# A helical minibinder against a WD-40 repeat protein

Our target was a WD-40 repeat-containing protein from Nostocales, possibly just one domain of it: MFKIYFPTNDLSTVVFSPNHQYVATASADKTARIWEFTNGKEITCMRHEGYVYSVAFSPDSKYLATASADKTARIWEVPSGREISRLTNNDIKTVVFSSDGKYLATTSNDGTVKVWLWRAEDLIQEACNHLTRNLTPEEWQQYLNDESYRT

We started from this 93-residue minibinder: SKEEIKKEIEELFDQILEILENNPGDTERAHALLERAMKLFEKVLEDKEVIYLIILQVRFFINMVYDASSEEEREELLELMEEFKEEALEAIN

Backbone model:
Amino acid sequence: MFKIYFPTNDLSTVVFSPNHQYVATASADKTARIWEFTNGKEITCMRHEGYVYSVAFSPDSKYLATASADKTARIWEVPSGREISRLTNNDIKTVVFSSDGKYLATTSNDGTVKVWLWRAEDLIQEACNHLTRNLTPEEWQQYLNDESYRT
Amino acid sequence: SKEEIKKEIEELFDQILEILENNPGDTERAHALLERAMKLFEKVLEDKEVIYLIILQVRFFINMVYDASSEEEREELLELMEEFKEEALEAIN
Repeated sequence: MFKIYFPTNDLSTVVFSPNHQYVATASADKTARIWEFTNGKEITCMRHEGYVYSVAFSPDSKYLATASADKTARIWEVPSGREISRLTNNDIKTVVFSSDGKYLATTSNDGTVKVWLWRAEDLIQEACNHLTRNLTPEEWQQYLNDESYRT
Repeated sequence: SKEEIKKEIEELFDQILEILENNPGDTERAHALLERAMKLFEKVLEDKEVIYLIILQVRFFINMVYDASSEEEREELLELMEEFKEEALEAIN
């Protein structure tokens, strides 16, 4: 097993984007960072309020998911580091995207696994598929504000 | 052969170490040598993630040696790179 030495100490995990342009790191210093693979230089630093346990790229390499001791999983735009979504739940340990990128799976210390639709347009489409009528603006707002699913 | 390719990789790593020790500002040449080494690793290792980790680690050493603020830090980084070279070559087996 290789020891990995980084310019910033306290590394937890390393993952490569599927297109191999980017590397993401999770760190005990409460950050996830994105690095450019071809030159090893940091592009952005995404800060949490706790230890970052897990990072995962979406299959299209456009998004990064992070899981942290701050009880959030967050989704960030790559490589800008703009936070686009966050989930709050107890003891989130790991995060992965489904192979089609549509779902995010999170795991907790108690062994629970949760699967989420994380994009607003996918949440809207799912609501439409289960209804025989168009939703009112108020119903759309309720769906958009409830980003959590339980399976 | 696998042993011939391993020797070529070792020679490329030794050239990178020479740059880092004697002319660390020449990061472009060091990265270019590493790119050549990556292509050779692809011929002898099946696990692409191991290859990418090896390459990433050496890219970090190149940058850290360039950015080192003292001779003591630089010497420690060079020693770590030397140790890493031996681990990377052992992965070929």

Let's begin with the site. On one side lay the target's N-terminal loop, from Met1 to Pro7, with the aromatic rings of Phe2, Tyr5 and Phe6. Nearby were Phe16, Val23 and Trp35, all on strands, and His20 in a loop. On the other side, a loop carrying Phe37, Thr38 and Asn39 led into a strand at Gly40 and Lys41. The starting binder laid its third helix across this surface, with helices 2 and 4 touching the flanks.

The structures and outcomes you'll hear about all came from computation, and none was measured in an experiment. A script chose the substitutions, and each variant was built from the best design so far and compared with it.

## The middle of helix 3

The first variant combined F60M, in helix 3, with A88R, in helix 4. Predicted binding was greatly reduced. The binder's Phe60 had rested against the target's Phe6, Pro7, Trp35 and Gly40, while Ala88 only grazed the target's Phe2. The variant could not be placed on the target with confidence, so there were no new contacts to inspect. With a central ring replaced and a large charged residue added at once, this result alone could not apportion the blame.

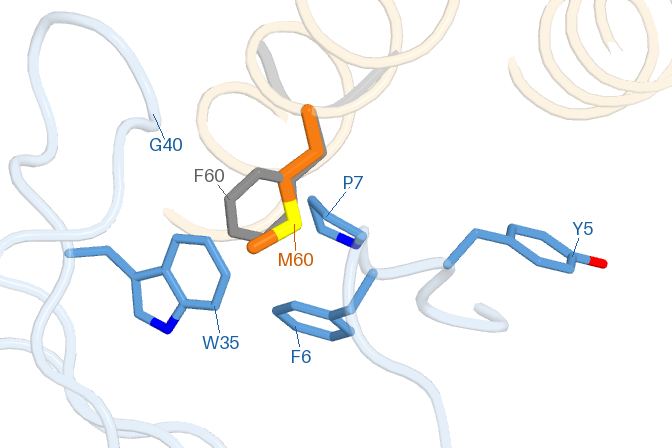
F60M, with the variant laid onto the earlier design's pose near the target's Phe6, Pro7, Trp35 and Gly40; in the close-ups, the old side chain is gray, the new one orange and the target's residues blue. Each close-up shows one of several predicted models, with close polar atoms joined by dashes; a bond that most other predictions lack is treated as absent in the text.

What about F60M by itself? The predicted effect was negative, though less severe than for the pair, and again no reliable pose emerged. Methionine is hydrophobic, but it is also slender and flexible, and it may have settled poorly against the target's Phe6 and Trp35. The comparison also suggested that A88R had added a penalty of its own, at least alongside Met60.

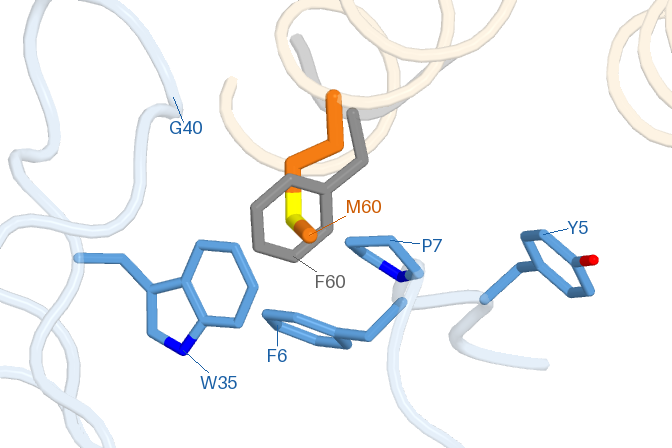
F60M beside the target's Tyr5, Phe6, Pro7, Trp35 and Gly40.

One residue back along the helix, R59K sharply reduced predicted binding. The binder's Arg59 had hydrogen-bonded to the backbone of the target's Phe37 and Thr38 while lying against Thr38, Asn39 and Gly40. With lysine, the binding pose was uncertain. Both residues are positive, so charge alone was apparently not enough. Arginine ends in a flat guanidinium group that can donate hydrogen bonds to neighboring carbonyls, an arrangement that lysine's amino group probably could not reproduce. We still had the starting design in hand.

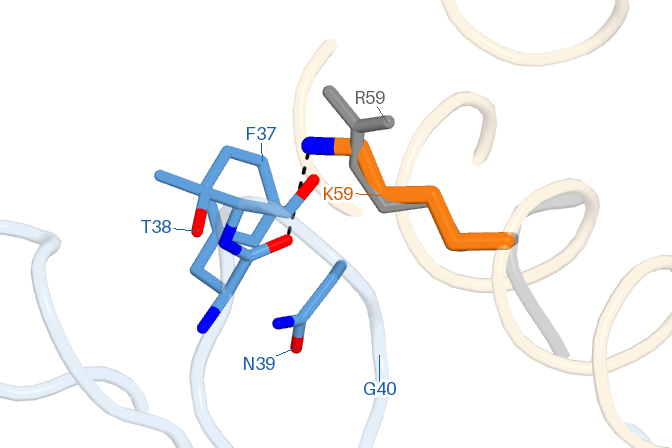
R59K next to the target's Phe37, Thr38, Asn39 and Gly40.

## Around the target's Phe2 and Phe16

Next came E35D in helix 2 together with L53E in helix 3, and predicted binding was improved. The binder's position 35 had no lasting contact with the target as either residue. Leu53 had leaned on the target's Phe16, whereas Glu53 only brushed Phe2 and Phe16.

These contacts didn't explain the gain. Position 53 may have been exposed enough to suit a polar side chain, but neither substitution was tried alone, so the credit belonged to the pair. Both were carried forward in the new best design so far.

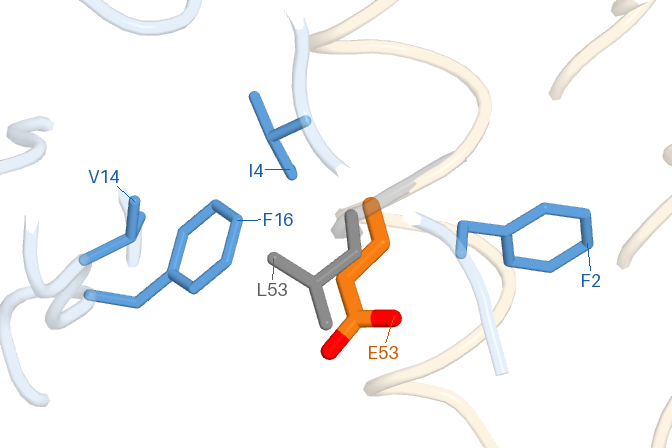
L53E among the target's Phe2, Ile4, Val14 and Phe16.

Pairing V50I with Y52T, both early in helix 3, had a strongly negative predicted effect. The binder's Val50 had touched the target's Phe2, and Tyr52 had spread across Phe16, His20 and Phe37. No trustworthy pose was found for the variant. Threonine is much too short to cover what a tyrosine ring covers, which made it the natural suspect, but the extra bulk of Ile50 could also have contributed.

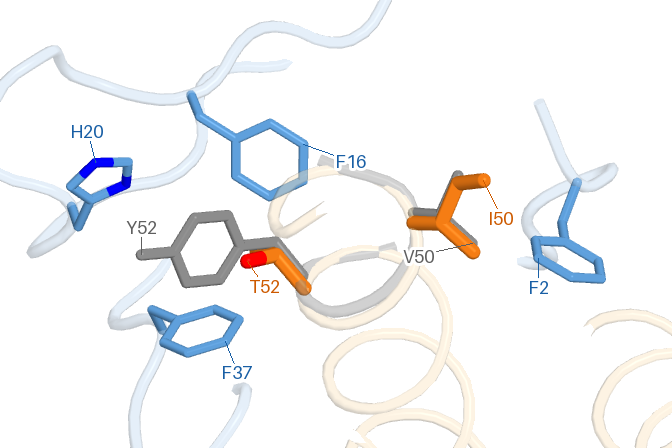
Y52T and V50I with the target's Phe2, Phe16, His20 and Phe37.

## Beside the target's Phe6 and Trp35

Back at position 60, F60L improved predicted binding. In the best design so far, the binder's Phe60 had reached the target's Ile4, Phe6, Pro7, Trp35 and Gly40. Leucine held on to Phe6, Trp35 and Gly40 and let go of Ile4 and Pro7.

Now look at the neighbors. The binder's Glu53 gained a hydrogen bond to the backbone of the target's Phe2, and Leu56 picked up Ile4, although Met64 lost touch with Phe6. So an aromatic ring was not required here. One reading is that leucine, more compact than phenylalanine and less floppy than methionine, filled the space while letting the target's N-terminal loop settle against the helix. F60L joined the best design so far.

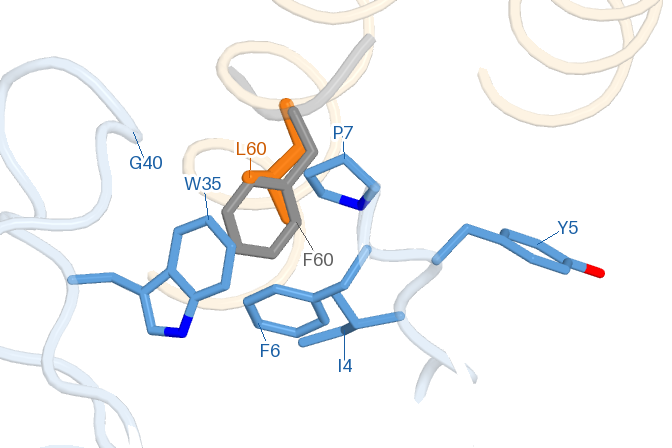
F60L surrounded by the target's Ile4, Tyr5, Phe6, Pro7, Trp35 and Gly40.

## The flank facing the target's Phe2 and Tyr5

Out on helix 4, the predicted effect of E87L was negative. The binder's Glu87 had by then only skimmed the target's Phe2, and leucine did no more. You might expect a hydrophobic residue to profit from a nearby ring, but no closer packing appeared. Perhaps the substitution merely put a greasy side chain where water favored a charged one.

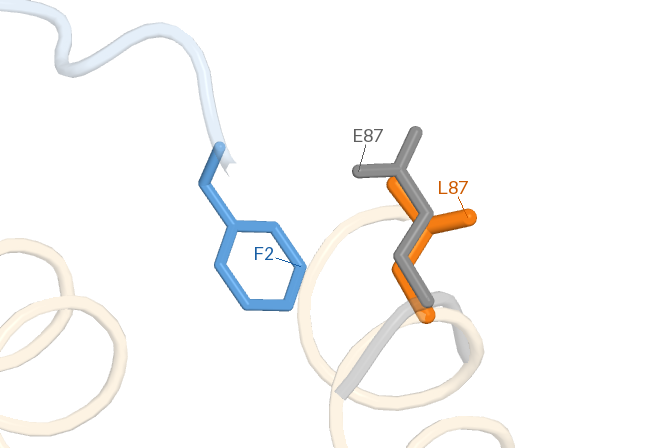
E87L near the target's Phe2.

With F61M, in helix 3, predicted binding was essentially unchanged. The binder's Phe61 had only a glancing contact with the target's Tyr5, and methionine had no consistent contact at all. Elsewhere, Glu53 stopped touching the target's Met1. Neither contact seemed to carry much weight, and methionine was evidently easier to accommodate here than at position 60. Phe61 stayed.

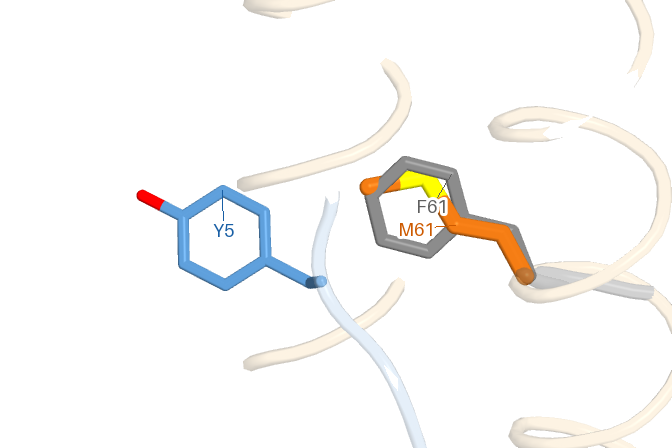
F61M near the target's Tyr5.

Returning to helix 4, we had L80K, and its predicted effect was positive. The binder's Leu80 had touched the target's Tyr5 in the starting design, but no longer did so steadily. Lys80 packed against that tyrosine. Lysine has a long hydrocarbon stem that can lie along a ring while its charged tip stays in water or approaches the ring's face. That reach probably suited this edge of the interface, and the variant became the best design so far.

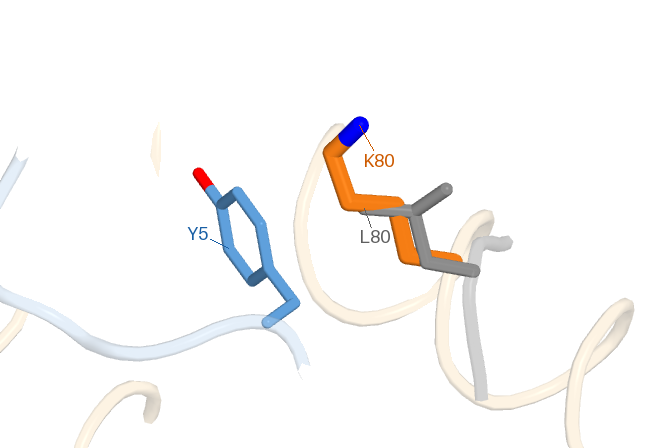
L80K alongside the target's Tyr5.

Near the end of the same helix, A91L left predicted binding about where it was. The binder's Ala91 had scarcely reached the target's Phe2, while leucine packed against it, and the binder's Leu77 also came into contact with Tyr5. So added contact at the rim did not automatically bring a benefit, and the contacts did not reveal why. The substitution was not kept.

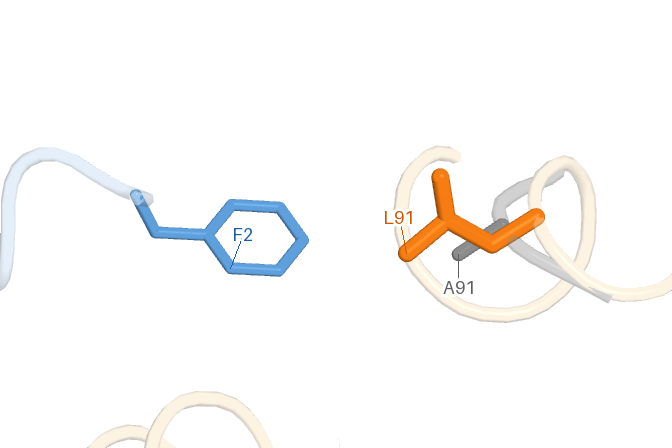
A91L alongside the target's Phe2.

## Around the target's Phe37 and its loop

When H31L in helix 2 was combined with L56I in helix 3, predicted binding was reduced by a wide margin. The binder's His31 had sat against the target's Asn39. Leu56 had occupied a hydrophobic patch formed by Ile4, Phe16, Val23 and Phe37. The variant had no dependable pose.

Isoleucine is the same size as leucine, but it branches right next to the backbone, which could have spoiled the fit. Equally, a leucine at 31 may have been a poor partner for the polar Asn39. The two possibilities could not be separated.

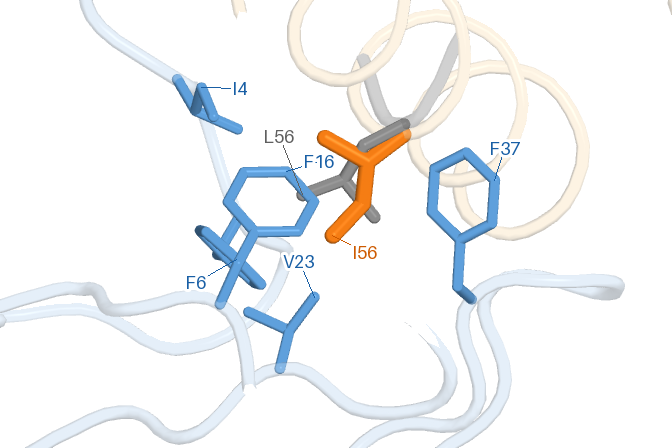
L56I, with the variant laid onto the earlier design's pose, near the target's Ile4, Phe6, Phe16, Val23 and Phe37.

R59H revisited the arginine in helix 3, with a large negative predicted effect. This time we could see what changed. Histidine kept the hydrogen bond to the backbone of the target's Thr38 and still touched Thr38 and Asn39. It lost the bond to the Phe37 backbone and the contact with Gly40. Taken with the lysine result, this suggested that the loop called for both arginine's length and its broad hydrogen-bonding tip.

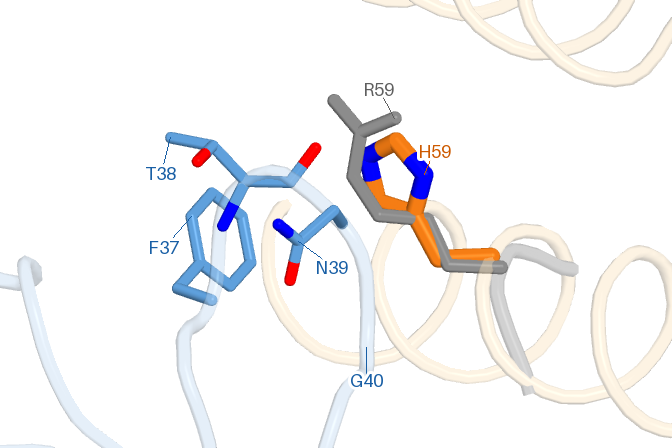
R59H next to the target's Phe37, Thr38, Asn39 and Gly40.

One turn earlier in the helix, I55N also reduced predicted binding heavily. The binder's Ile55 had packed against the target's Phe37, and asparagine still touched that ring. But the binder's Met38 and Tyr52 both lost their contact with it, and Glu53 came away from the target's Ile4. Leu60 gained a contact with Pro7, which evidently did not compensate. Ile55 seemed to hold together a hydrophobic cluster around Phe37, and a polar amide could occupy the spot without doing that job.

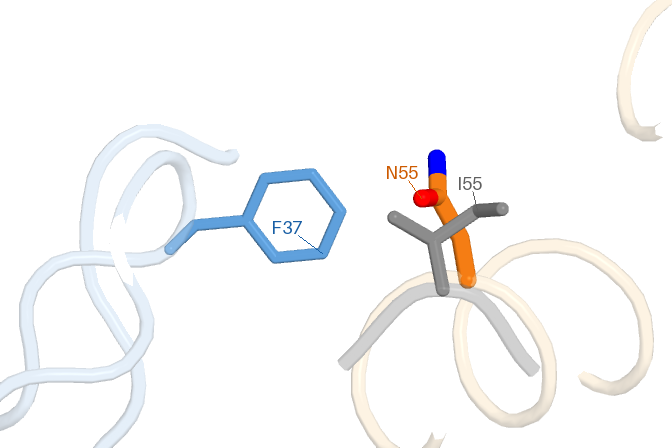
I55N against the target's Phe37.

## Along the length of helix 3

For L56A together with L60V, the predicted effect was strongly negative. The binder's Leu56 had covered the target's Ile4, Phe16, Val23 and Phe37, and Leu60 had rested on Phe6 and Trp35. With both shortened, no convincing pose remained. The likely reason was that too little side chain was left to fill the center of the interface, although we couldn't say how much each substitution cost.

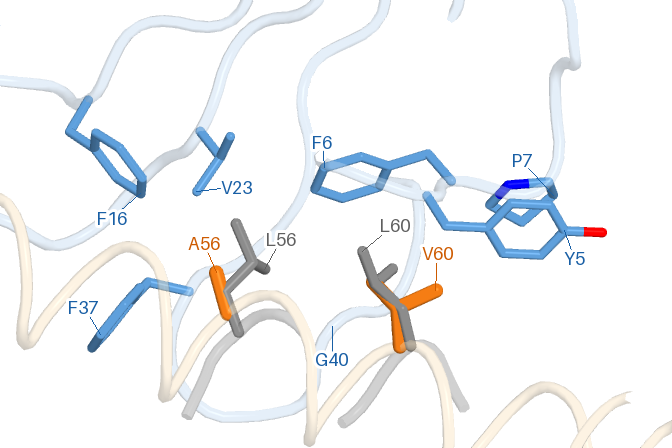
L56A and L60V facing the target's Tyr5, Phe6, Pro7, Phe16, Val23, Phe37 and Gly40.

Farther along, Y66E made no appreciable difference to predicted binding. Neither tyrosine nor glutamate at this binder position made steady contact with the target, which probably explained why such a big change in chemistry was tolerated. Tyr66 was retained.

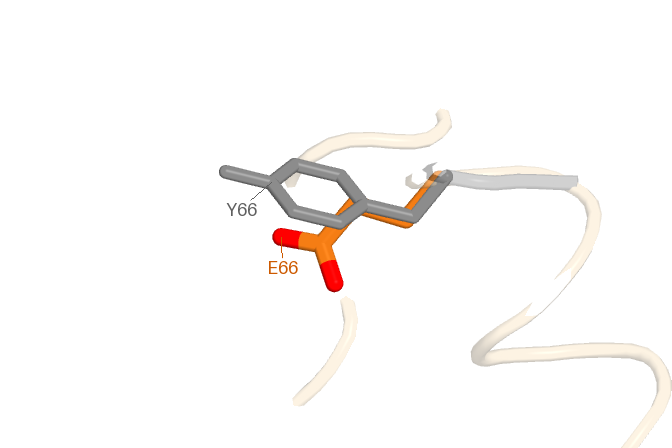
Y66E, with no target residue close enough to be drawn.

## What this target wants from a binder

The best design overall carried E35D, L53E, F60L and L80K. Its predicted binding was greatly improved over the start, and its interface was modelled with confidence.

Here is its sequence: SKEEIKKEIEELFDQILEILENNPGDTERAHALLDRAMKLFEKVLEDKEVIYEIILQVRLFINMVYDASSEEEREELLEKMEEFKEEALEAIN

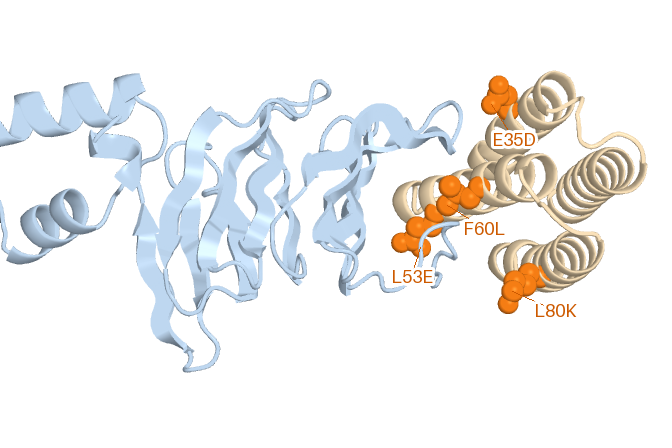
The whole final complex, with the target in pale blue, the binder in pale orange and the side chains that differ from the start as orange spheres.

So what did the predictions favor? First, a well-filled hydrophobic center on helix 3. The binder's Tyr52, Ile55 and Leu56, helped by Met38 from helix 2, gathered around the target's Phe37, with Tyr52 and Leu56 also covering Phe16. The evidence for Ile55 was direct, while Tyr52 and Leu56 were only changed in pairs. At position 60, against the target's Phe6 and Trp35, leucine was preferred to phenylalanine, and phenylalanine to methionine.

Second, they favored polar side chains that reached the target's backbone. Arg59 bonded to Phe37 and Thr38, and neither lysine nor histidine could stand in for it. The binder's Gln57 bonded to the backbone of Tyr5, and Asn63 to that of Asn39 and Gly40, though neither was varied. Glu53, which arrived together with Asp35, bonded to the backbone of Phe2.

Third, they favored long, charged residues at parts of the rim, with Lys80 against the target's Tyr5 and glutamate over leucine at 87. The substitutions tried at 61, 66 and 91 mattered little. On this evidence, the things to avoid were replacing Arg59, making position 55 polar, shrinking the central leucines together, and counting on extra hydrophobic bulk near the target's Phe2 to improve predicted binding.